User: The target is an ASCH domain-containing protein from Flavobacteriales.

Target sequence: MKVLTLQIKRHFLEQILSGEKTDEFRDILPKNEKKYCKIVLHEDDNTYEVTEVVKYDAIRFFNGYKTDRPEVLIEIKNAFVDFEVDEEGVIEWEMEDGTIYPICCMVYQLGKVLERKNI

Starting nanobody sequence: EVQLVESGGGVVQPGRSLRLSCAASGFTFSDYAMHWVRQAPGKGLEWIGWINDEGDIGYNPSLKSLVTISRDDSTNTLYLQMNSLRAEDTAIYYCARKGEGGRHLGLDYWGKGTLVTVSS

The predicted pose of the binder on its target:
């Protein structure tokens, strides 16, 4: 089982446990893209393609760094990249180093709670 | 309670520079990404840029050459430096906090805004 480990704020973790929050969102940036996926820009028509989504079976959430920190392991039902778009296509940011990158996030649709500790 | 208070707006001549501040309280500022957004009279919202808790910065490509975003976590303050101001930069400028969410950048708390008027 491949597990993605993430920090999360307590109130979002509580929303996951209550069922109020069914999706987890993580911003994708150039420096963290390979943790989540592979995105290719086709410069000919200026379109983005997701050529790979890294397969994780579950997320292990930690709230904080103490030894008794809240911890939840939760199943991933589905994962995909979501792009911010307007009339002209995918909306982009320019990073300080001049890199143009799409506004997008990784979406994890959450399933069953598999383990929970200290919460 | 989360509060964001912008300041530094006013009337300024074209070609001048202006620095806006956003004072944050009621949350751990250093843990959050922060955004600047503006709204010109009669127009929709325009994203300016963001700075996250790790120091990464991204800008609207059309504005990158005109603006610089920074933060000072010791004073809980977000900054927007604007240079070579033009009449079209007349707008209400907002700071906003990134919450957890997907579309529309997921901004959960907004300041009241500060008006910048660029006028001869």
């Amino acid at each position: 089982m491949k597990v993605l480990t993430l920090q999360i704020k307590r109130h979002f973790l509580e929303q996951i446990l209550s069922g109020e929050k069914t999706d987890e969102f993580r911003d994708i940036l150039p420096k963290n893209e390979k943790k989540y996926c592979k995105i290719v820009l086709h410069e000919d028509d200026n379109t983005y393609e997701v050529t790979e989504v890294v397969k994780y079976d579950a997320i292990r959430f930690f709230n904080g760094y103490k030894t008794d920190r809240p911890e939840v392991l939760i199943e991933i039902k589905n994962a995909f990249v979501d792009f911010e778009v307007d009339e002209e296509g995918v909306i982009e940011w320019e990073m300080e180093d001049g890199t143009i990158y799409p506004i997008c996030c990784m979406v994890y649709q959450l399933g069953k709670v598999l383990e929970r500790k200290n919460i | 309670e989360v509060q964001l208070v912008e300041s530094g707006g006013g009337v300024v001549q074209p070609g001048r520079s202006l620095r806006l501040s956003c004072a944050a309280s009621g949350f751990t500022f250093s843990d959050y990404a922060m955004h600047w957004v503006r709204q010109a009279p009669g127009k929709g919202l325009e994203w300016i840029g963001w700075i996250n808790d790790e120091g990464d910065i991204g800008y609207n490509p059309s504005l990158k050459s005109l603006v610089t975003i920074s933060r000072d976590d010791s004073t809980n303050t977000l900054y927007l430096q604007m240079n070579s101001l033009r009449a079209e930069d007349t707008a209400i400028y907002y700071c906003a906090r990134k919450g957890e969410g997907g579309r529309h950048l997921g901004l959960d708390y907004w300041g009241k805004g500060t008006l910048v008027t660029v006028s001869s």

All structures and binding effects discussed here come from predictions, not measurements.

What would you expect from Y59K in the binder?

Model: Expect weaker binding, so the starting sequence stays the working design. This CDR2 position keeps its backbone hydrogen bond with target E94, but binder K64 loses its packing and hydrogen bond with target E96. The tyrosine may help position that nearby lysine.

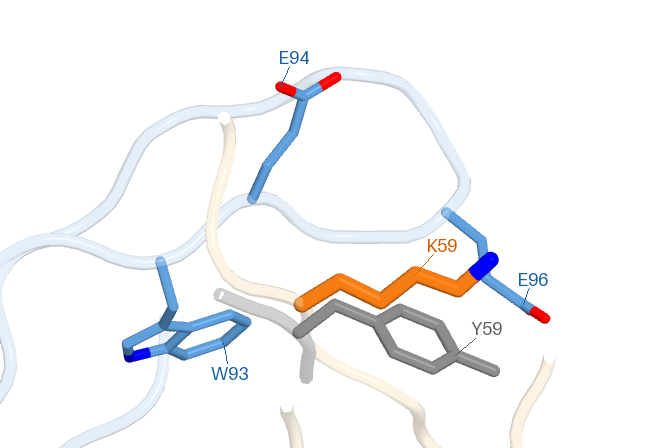
Y59K beside target W93, E94 and E96, with the old side chain gray, the new one orange and target residues blue. Throughout, dashed lines are the polar contacts of just the one model drawn; the text follows the consensus of the predictions, so the two can differ.

User: What's the verdict on H104G?

Model: Neutral: predicted binding is about the same, and the substitution is not kept. This CDR3 position gives up a backbone hydrogen bond to target E84, while binder D56 gains contact with target L29. The histidine seems to contribute little in this setting.

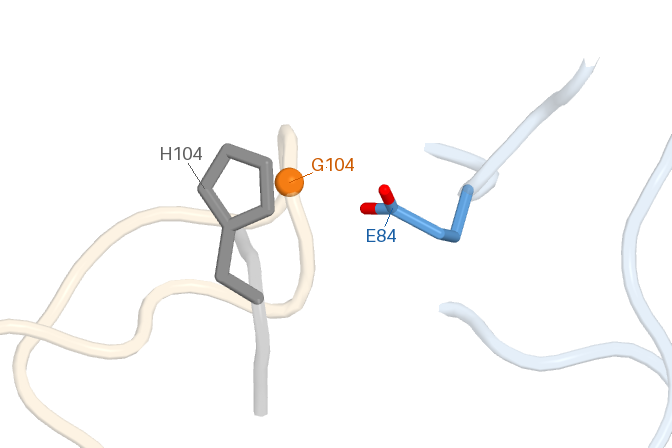
H104G beside target E84.

User: Does G58N make the binder less effective?

Model: Yes, far less effective in the prediction. G58 in CDR2 only grazes target W93, E94 and M95, whereas asparagine presses against W93 and M95. Binder E100 also loses its salt bridge to target K21. A polar side chain crowded against hydrophobic residues may shift the whole binder.

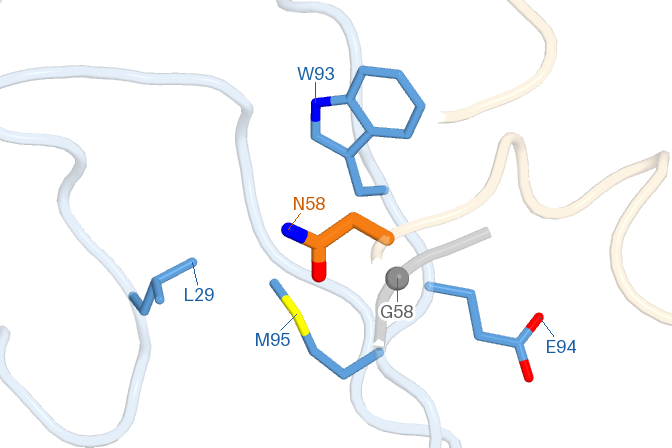
G58N among target L29, W93, E94 and M95.

User: Would W50L hurt the binder's grip?

Model: No, predicted binding holds steady, and the working design keeps W50. This CDR2 tryptophan touches target L29, W93 and M95, while leucine reaches only W93, suggesting that the other two contacts are dispensable.

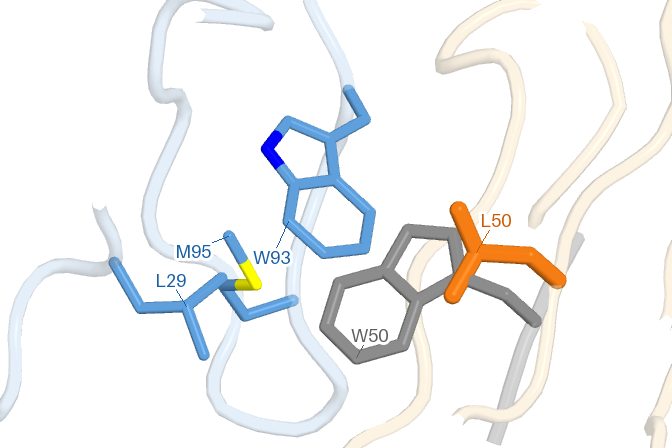
W50L facing target L29, W93 and M95.

User: In short, what is the expected effect of Y59L?

Model: It is expected to diminish binding. As with lysine, the backbone bond to target E94 survives, but binder K64 lets go of target E96. Hydrophobicity alone apparently cannot replace the tyrosine.

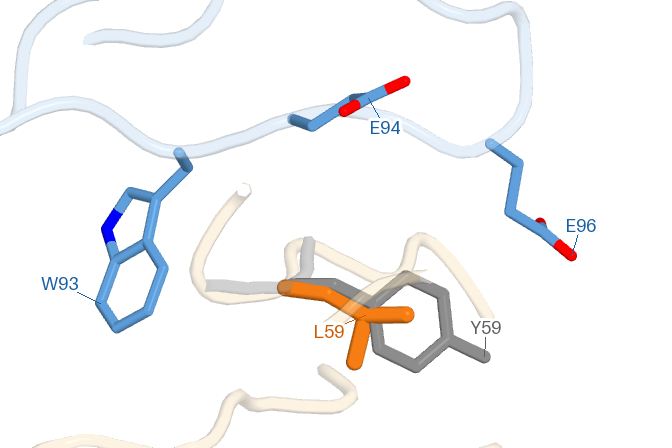
Y59L near target W93, E94 and E96.

User: Is the G58F+E100N mutant stronger or weaker than the working design?

Model: Weaker, by prediction. F58 lies against target L29, W93 and M95, where glycine makes little contact. In CDR3, N100 stays against target F12 but trades the K21 salt bridge for a hydrogen bond to Q15. Crowding at 58 is plausible, though the two effects cannot be separated.

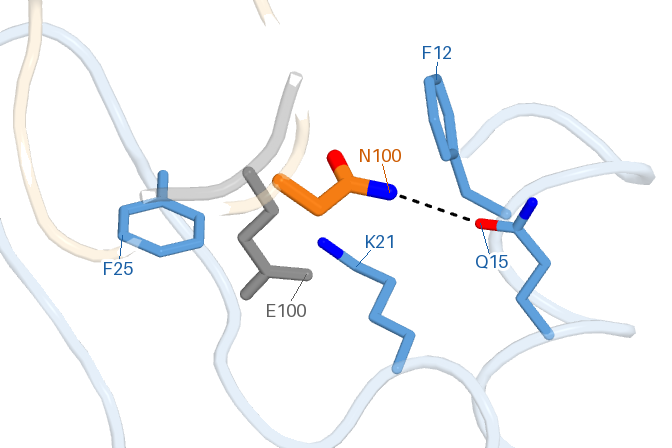
E100N near target F12, Q15, K21 and F25, with the old binder overlaid on the new pose.

User: What would you expect from G99Y?

Model: Expect stronger binding, making this the working design. The CDR3 glycine has no lasting target contact, while tyrosine rests against target F12. Binder E100 switches its salt bridge from target K21 to K9 and leaves the like-charged E24, and binder R103 gains contact with target F25. Aromatic packing and better charge pairing probably both help.

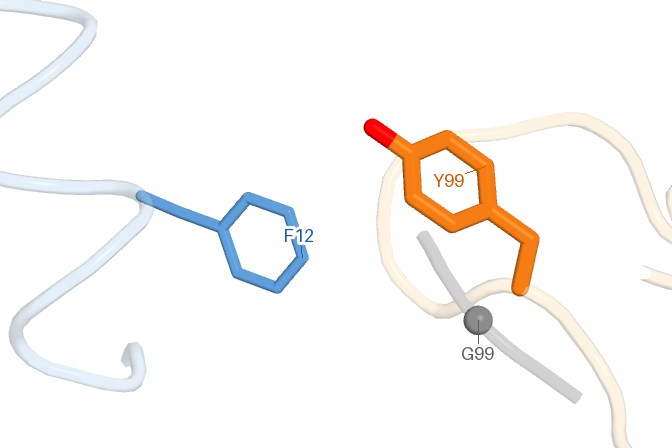
G99Y beside target F12.

User: What's the verdict on D56L+L105A?

Model: Unfavourable, with much weaker predicted binding. In CDR2, L56 touches target L29 and W93 but cannot form the aspartate's salt bridge to K31. In CDR3, alanine gives up nearly all of the leucine's contact with target E84, W93 and I103. Either loss could be responsible.

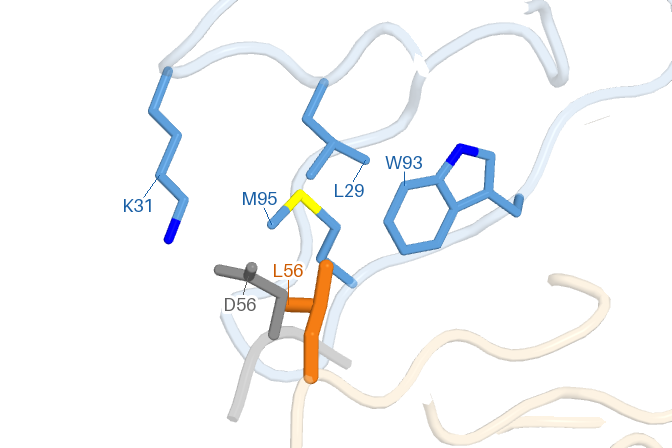
D56L among target L29, K31, W93 and M95.

User: Does I57V make the binder less effective?

Model: No, it is modelled as about equally effective, and I57 stays. Both side chains rest against target E96 from CDR2, so the extra carbon of isoleucine appears unimportant.

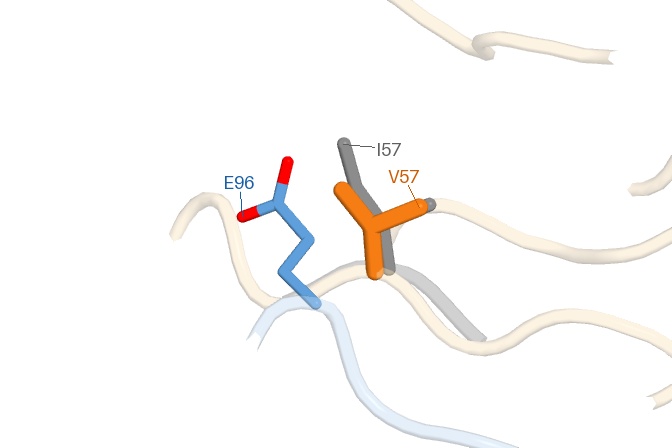
I57V beside target E96.

User: Would G101I hurt the binder's grip?

Model: Yes, it is predicted to weaken binding. The CDR3 glycine skims target F12, K21 and F25. Isoleucine reaches target R26, but binder E100 loses its salt bridge to target K9, and binder R103 comes away from target C105. The branched side chain may distort the loop.

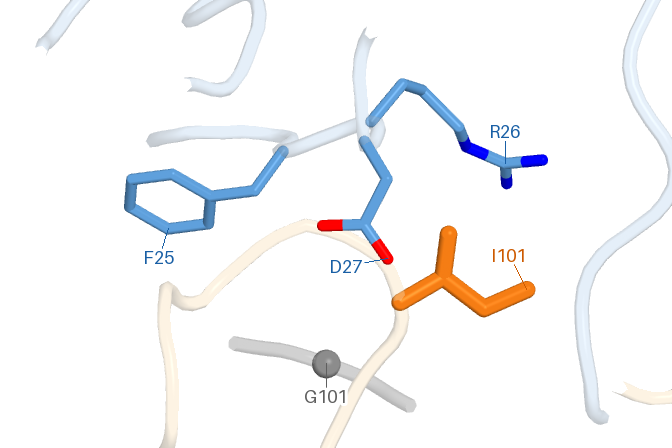
G101I near target F25, R26 and D27, with the old binder overlaid on the new pose.

User: Briefly, what is the expected effect of H104P?

Model: It is expected to enhance binding, and it joins G99Y in the working design. With Y99 present, H104 hydrogen-bonds to target D27 and touches W93 and I103. Proline forgoes those bonds and nestles against target D27, E84, I103, C104 and C105. A snug fit or a stiffer loop may outweigh the loss.

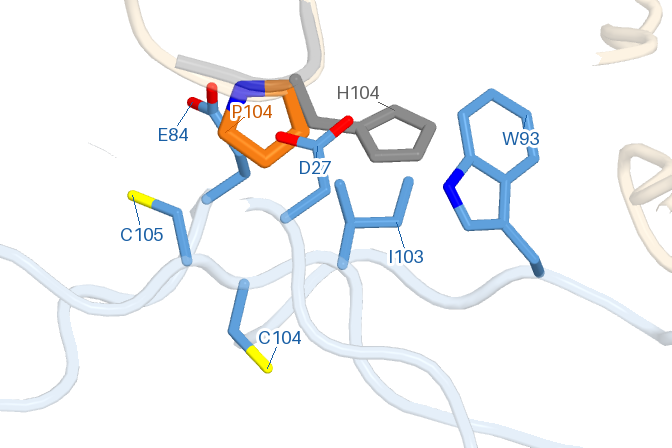
H104P among target D27, E84, W93, I103, C104 and C105.

User: Is Y99I+P104E stronger or weaker than the working design?

Model: Far weaker, as predicted binding goes. I99 loses the contact with target F12, and E104 retains only target I103 and C104 from the proline's partners. Glutamate also brings negative charge to a site bordered by target D27 and E84, which may repel it. Neither substitution can be blamed alone.

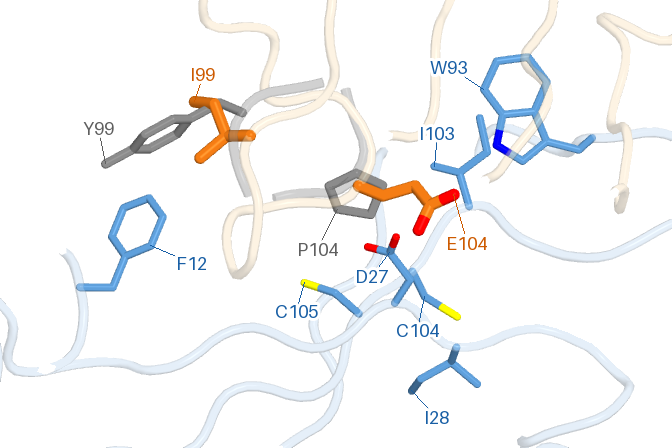
Y99I+P104E with target F12, D27, I103 and C104.

User: What would you expect from P104L?

Model: Expect weaker binding. L104 makes a backbone hydrogen bond to target D27 and still touches I103, but loses E84, C104 and C105. Binder L105 also slips off target E84. Leucine's longer shape may suit this site less well than the compact proline ring.

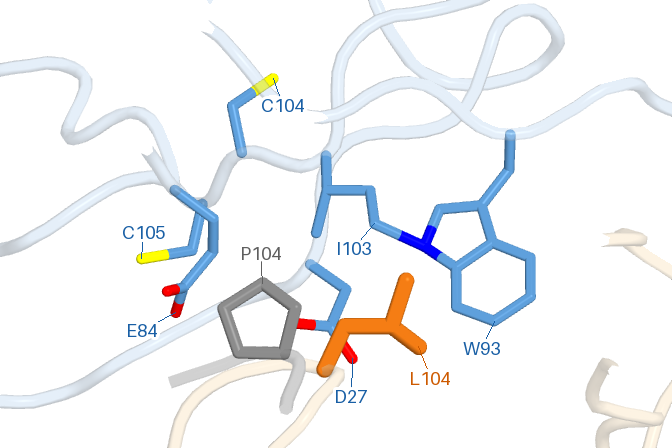
P104L among target D27, E84, I103, C104 and C105.

User: What's the verdict on K98V+G102F?

Model: Unfavourable, with a large drop in predicted binding. Both are in CDR3, where V98 abandons the salt bridge to target D27. F102 goes beyond the glycine's glancing contact, meeting target D27 and L29 and bonding to D27 through its backbone, while binder E100 loses its salt bridge to target K9. The lost charge pairs probably outweigh the new packing, though each substitution's share is unknown.

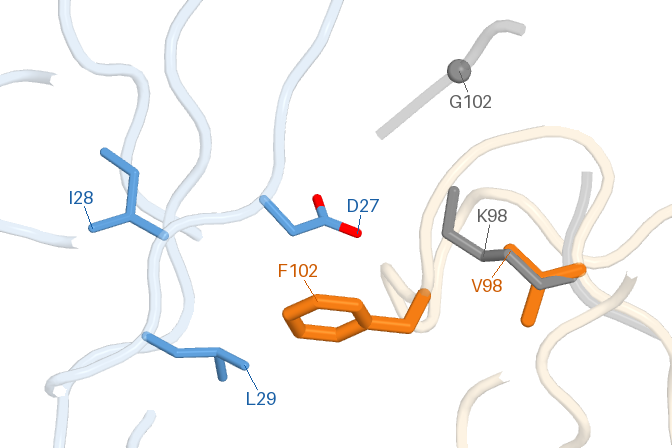
K98V+G102F near target D27, I28 and L29, with the old binder overlaid on the new pose.

User: Does P104V+G106D make the binder less effective?

Model: No, it is predicted to be more effective, and both substitutions enter the working design. V104 keeps target D27 and I103, exchanging E84, C104 and C105 for W93. CDR3 position 106 has no stable target contact before or after. In CDR1, binder D31 gains a salt bridge to target K9 as binder Y32 loses touch with it. These mixed changes do not clearly explain the gain or show which substitution supplies it.

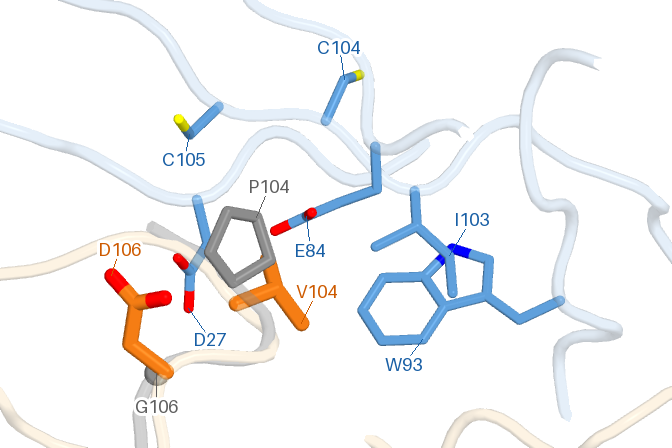
P104V+G106D with target D27, E84, W93 and I103.

User: Would I57N+L105N hurt the binder's grip?

Model: Yes, modelled binding weakens. N57 scarcely reaches target E96, where isoleucine rests, and N105 loses the leucine's packing and backbone hydrogen bond with target E84. Nonpolar side chains may sit better at one or both positions.

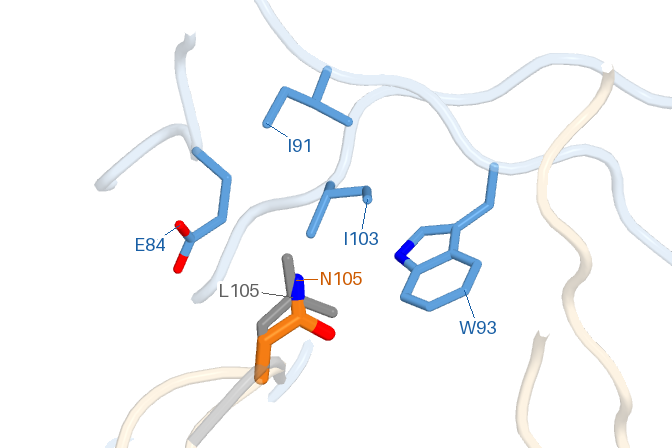
L105N near target E84, I91, W93 and I103.

User: In short, what is the expected effect of E54D+G58H?

Model: It is expected to diminish binding. D54 in CDR2 preserves the salt bridge to target K31, while H58 adds bulk against target W93 and M95. Binder W47 and D56 lose contact with target I103 and L29, respectively. Given G58N, the histidine is the likelier cause, but it is not isolated here.

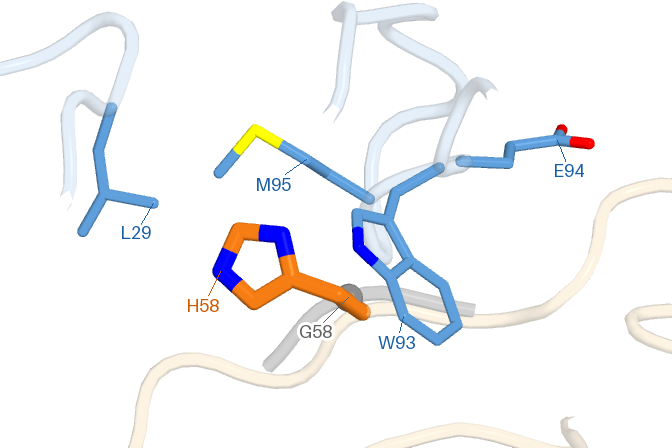
G58H among target L29, W93, E94 and M95.

User: Is G58I+Y59H stronger or weaker than the working design?

Model: Weaker, according to the prediction. I58 presses on target W93 and M95, and H59 retains the backbone bond to target E94. Binder W50 loses target L29, and binder L105 loses its hydrogen bond to target E84. Crowding at 58, removal of the tyrosine, or both could account for it.

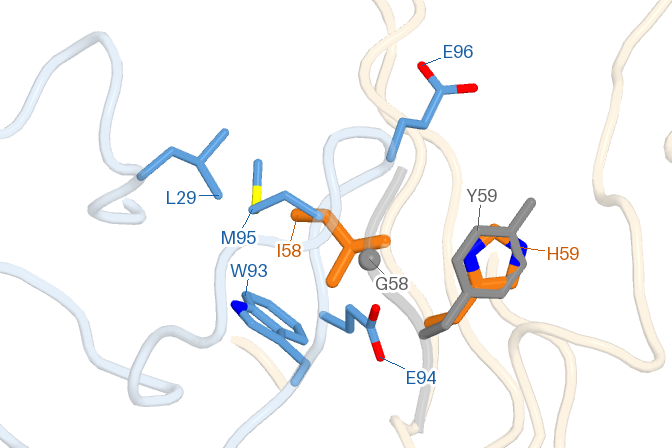
G58I+Y59H with target L29, W93, E94, M95 and E96.

User: Which design is best overall?

Model: The G99Y+H104V+G106D mutant, which is predicted to bind far better than the start and has a confidently modelled interface.

Its sequence: EVQLVESGGGVVQPGRSLRLSCAASGFTFSDYAMHWVRQAPGKGLEWIGWINDEGDIGYNPSLKSLVTISRDDSTNTLYLQMNSLRAEDTAIYYCARKYEGGRVLDLDYWGKGTLVTVSS

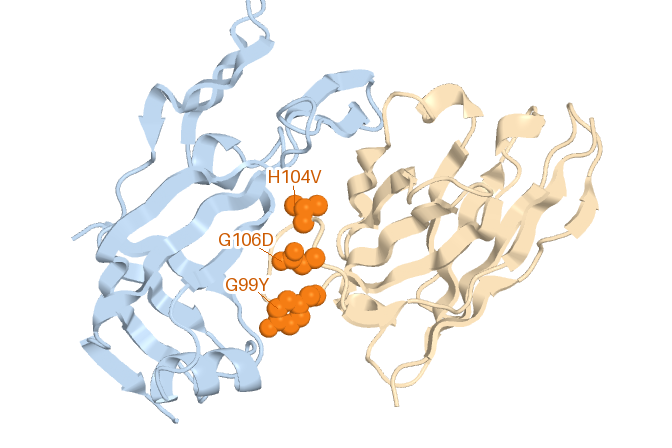
The whole final complex, with the target pale blue, the binder pale orange and the G99Y+H104V+G106D side chains as orange spheres.

User: What does this target want from a binder?

Model: In CDR3, the predictions favour tyrosine at 99 against target F12, and a compact nonpolar residue at 104 against target D27 and I103: proline or, better still, valine paired with D106. They also favour keeping Y59, whose backbone pairs with target E94 and whose side chain seems to hold binder K64 against target E96. Binder W47, W50 and P61 gather around target W93.

Complementary charges surround this packing. Binder K98, R103 and K64 meet target D27, D82 and E94, respectively. Binder E54 and D56 meet target K31, and binder D31 and E100 meet target K9.

The smaller L50 and V57 appear tolerated, but glycine is preferred at 58 and 101, where added side chains make new contacts at the expense of others. Evidence from paired substitutions, which is less certain, also argues against removing the charges at 56 and 98, making L105 smaller or polar, or placing an acid at 104.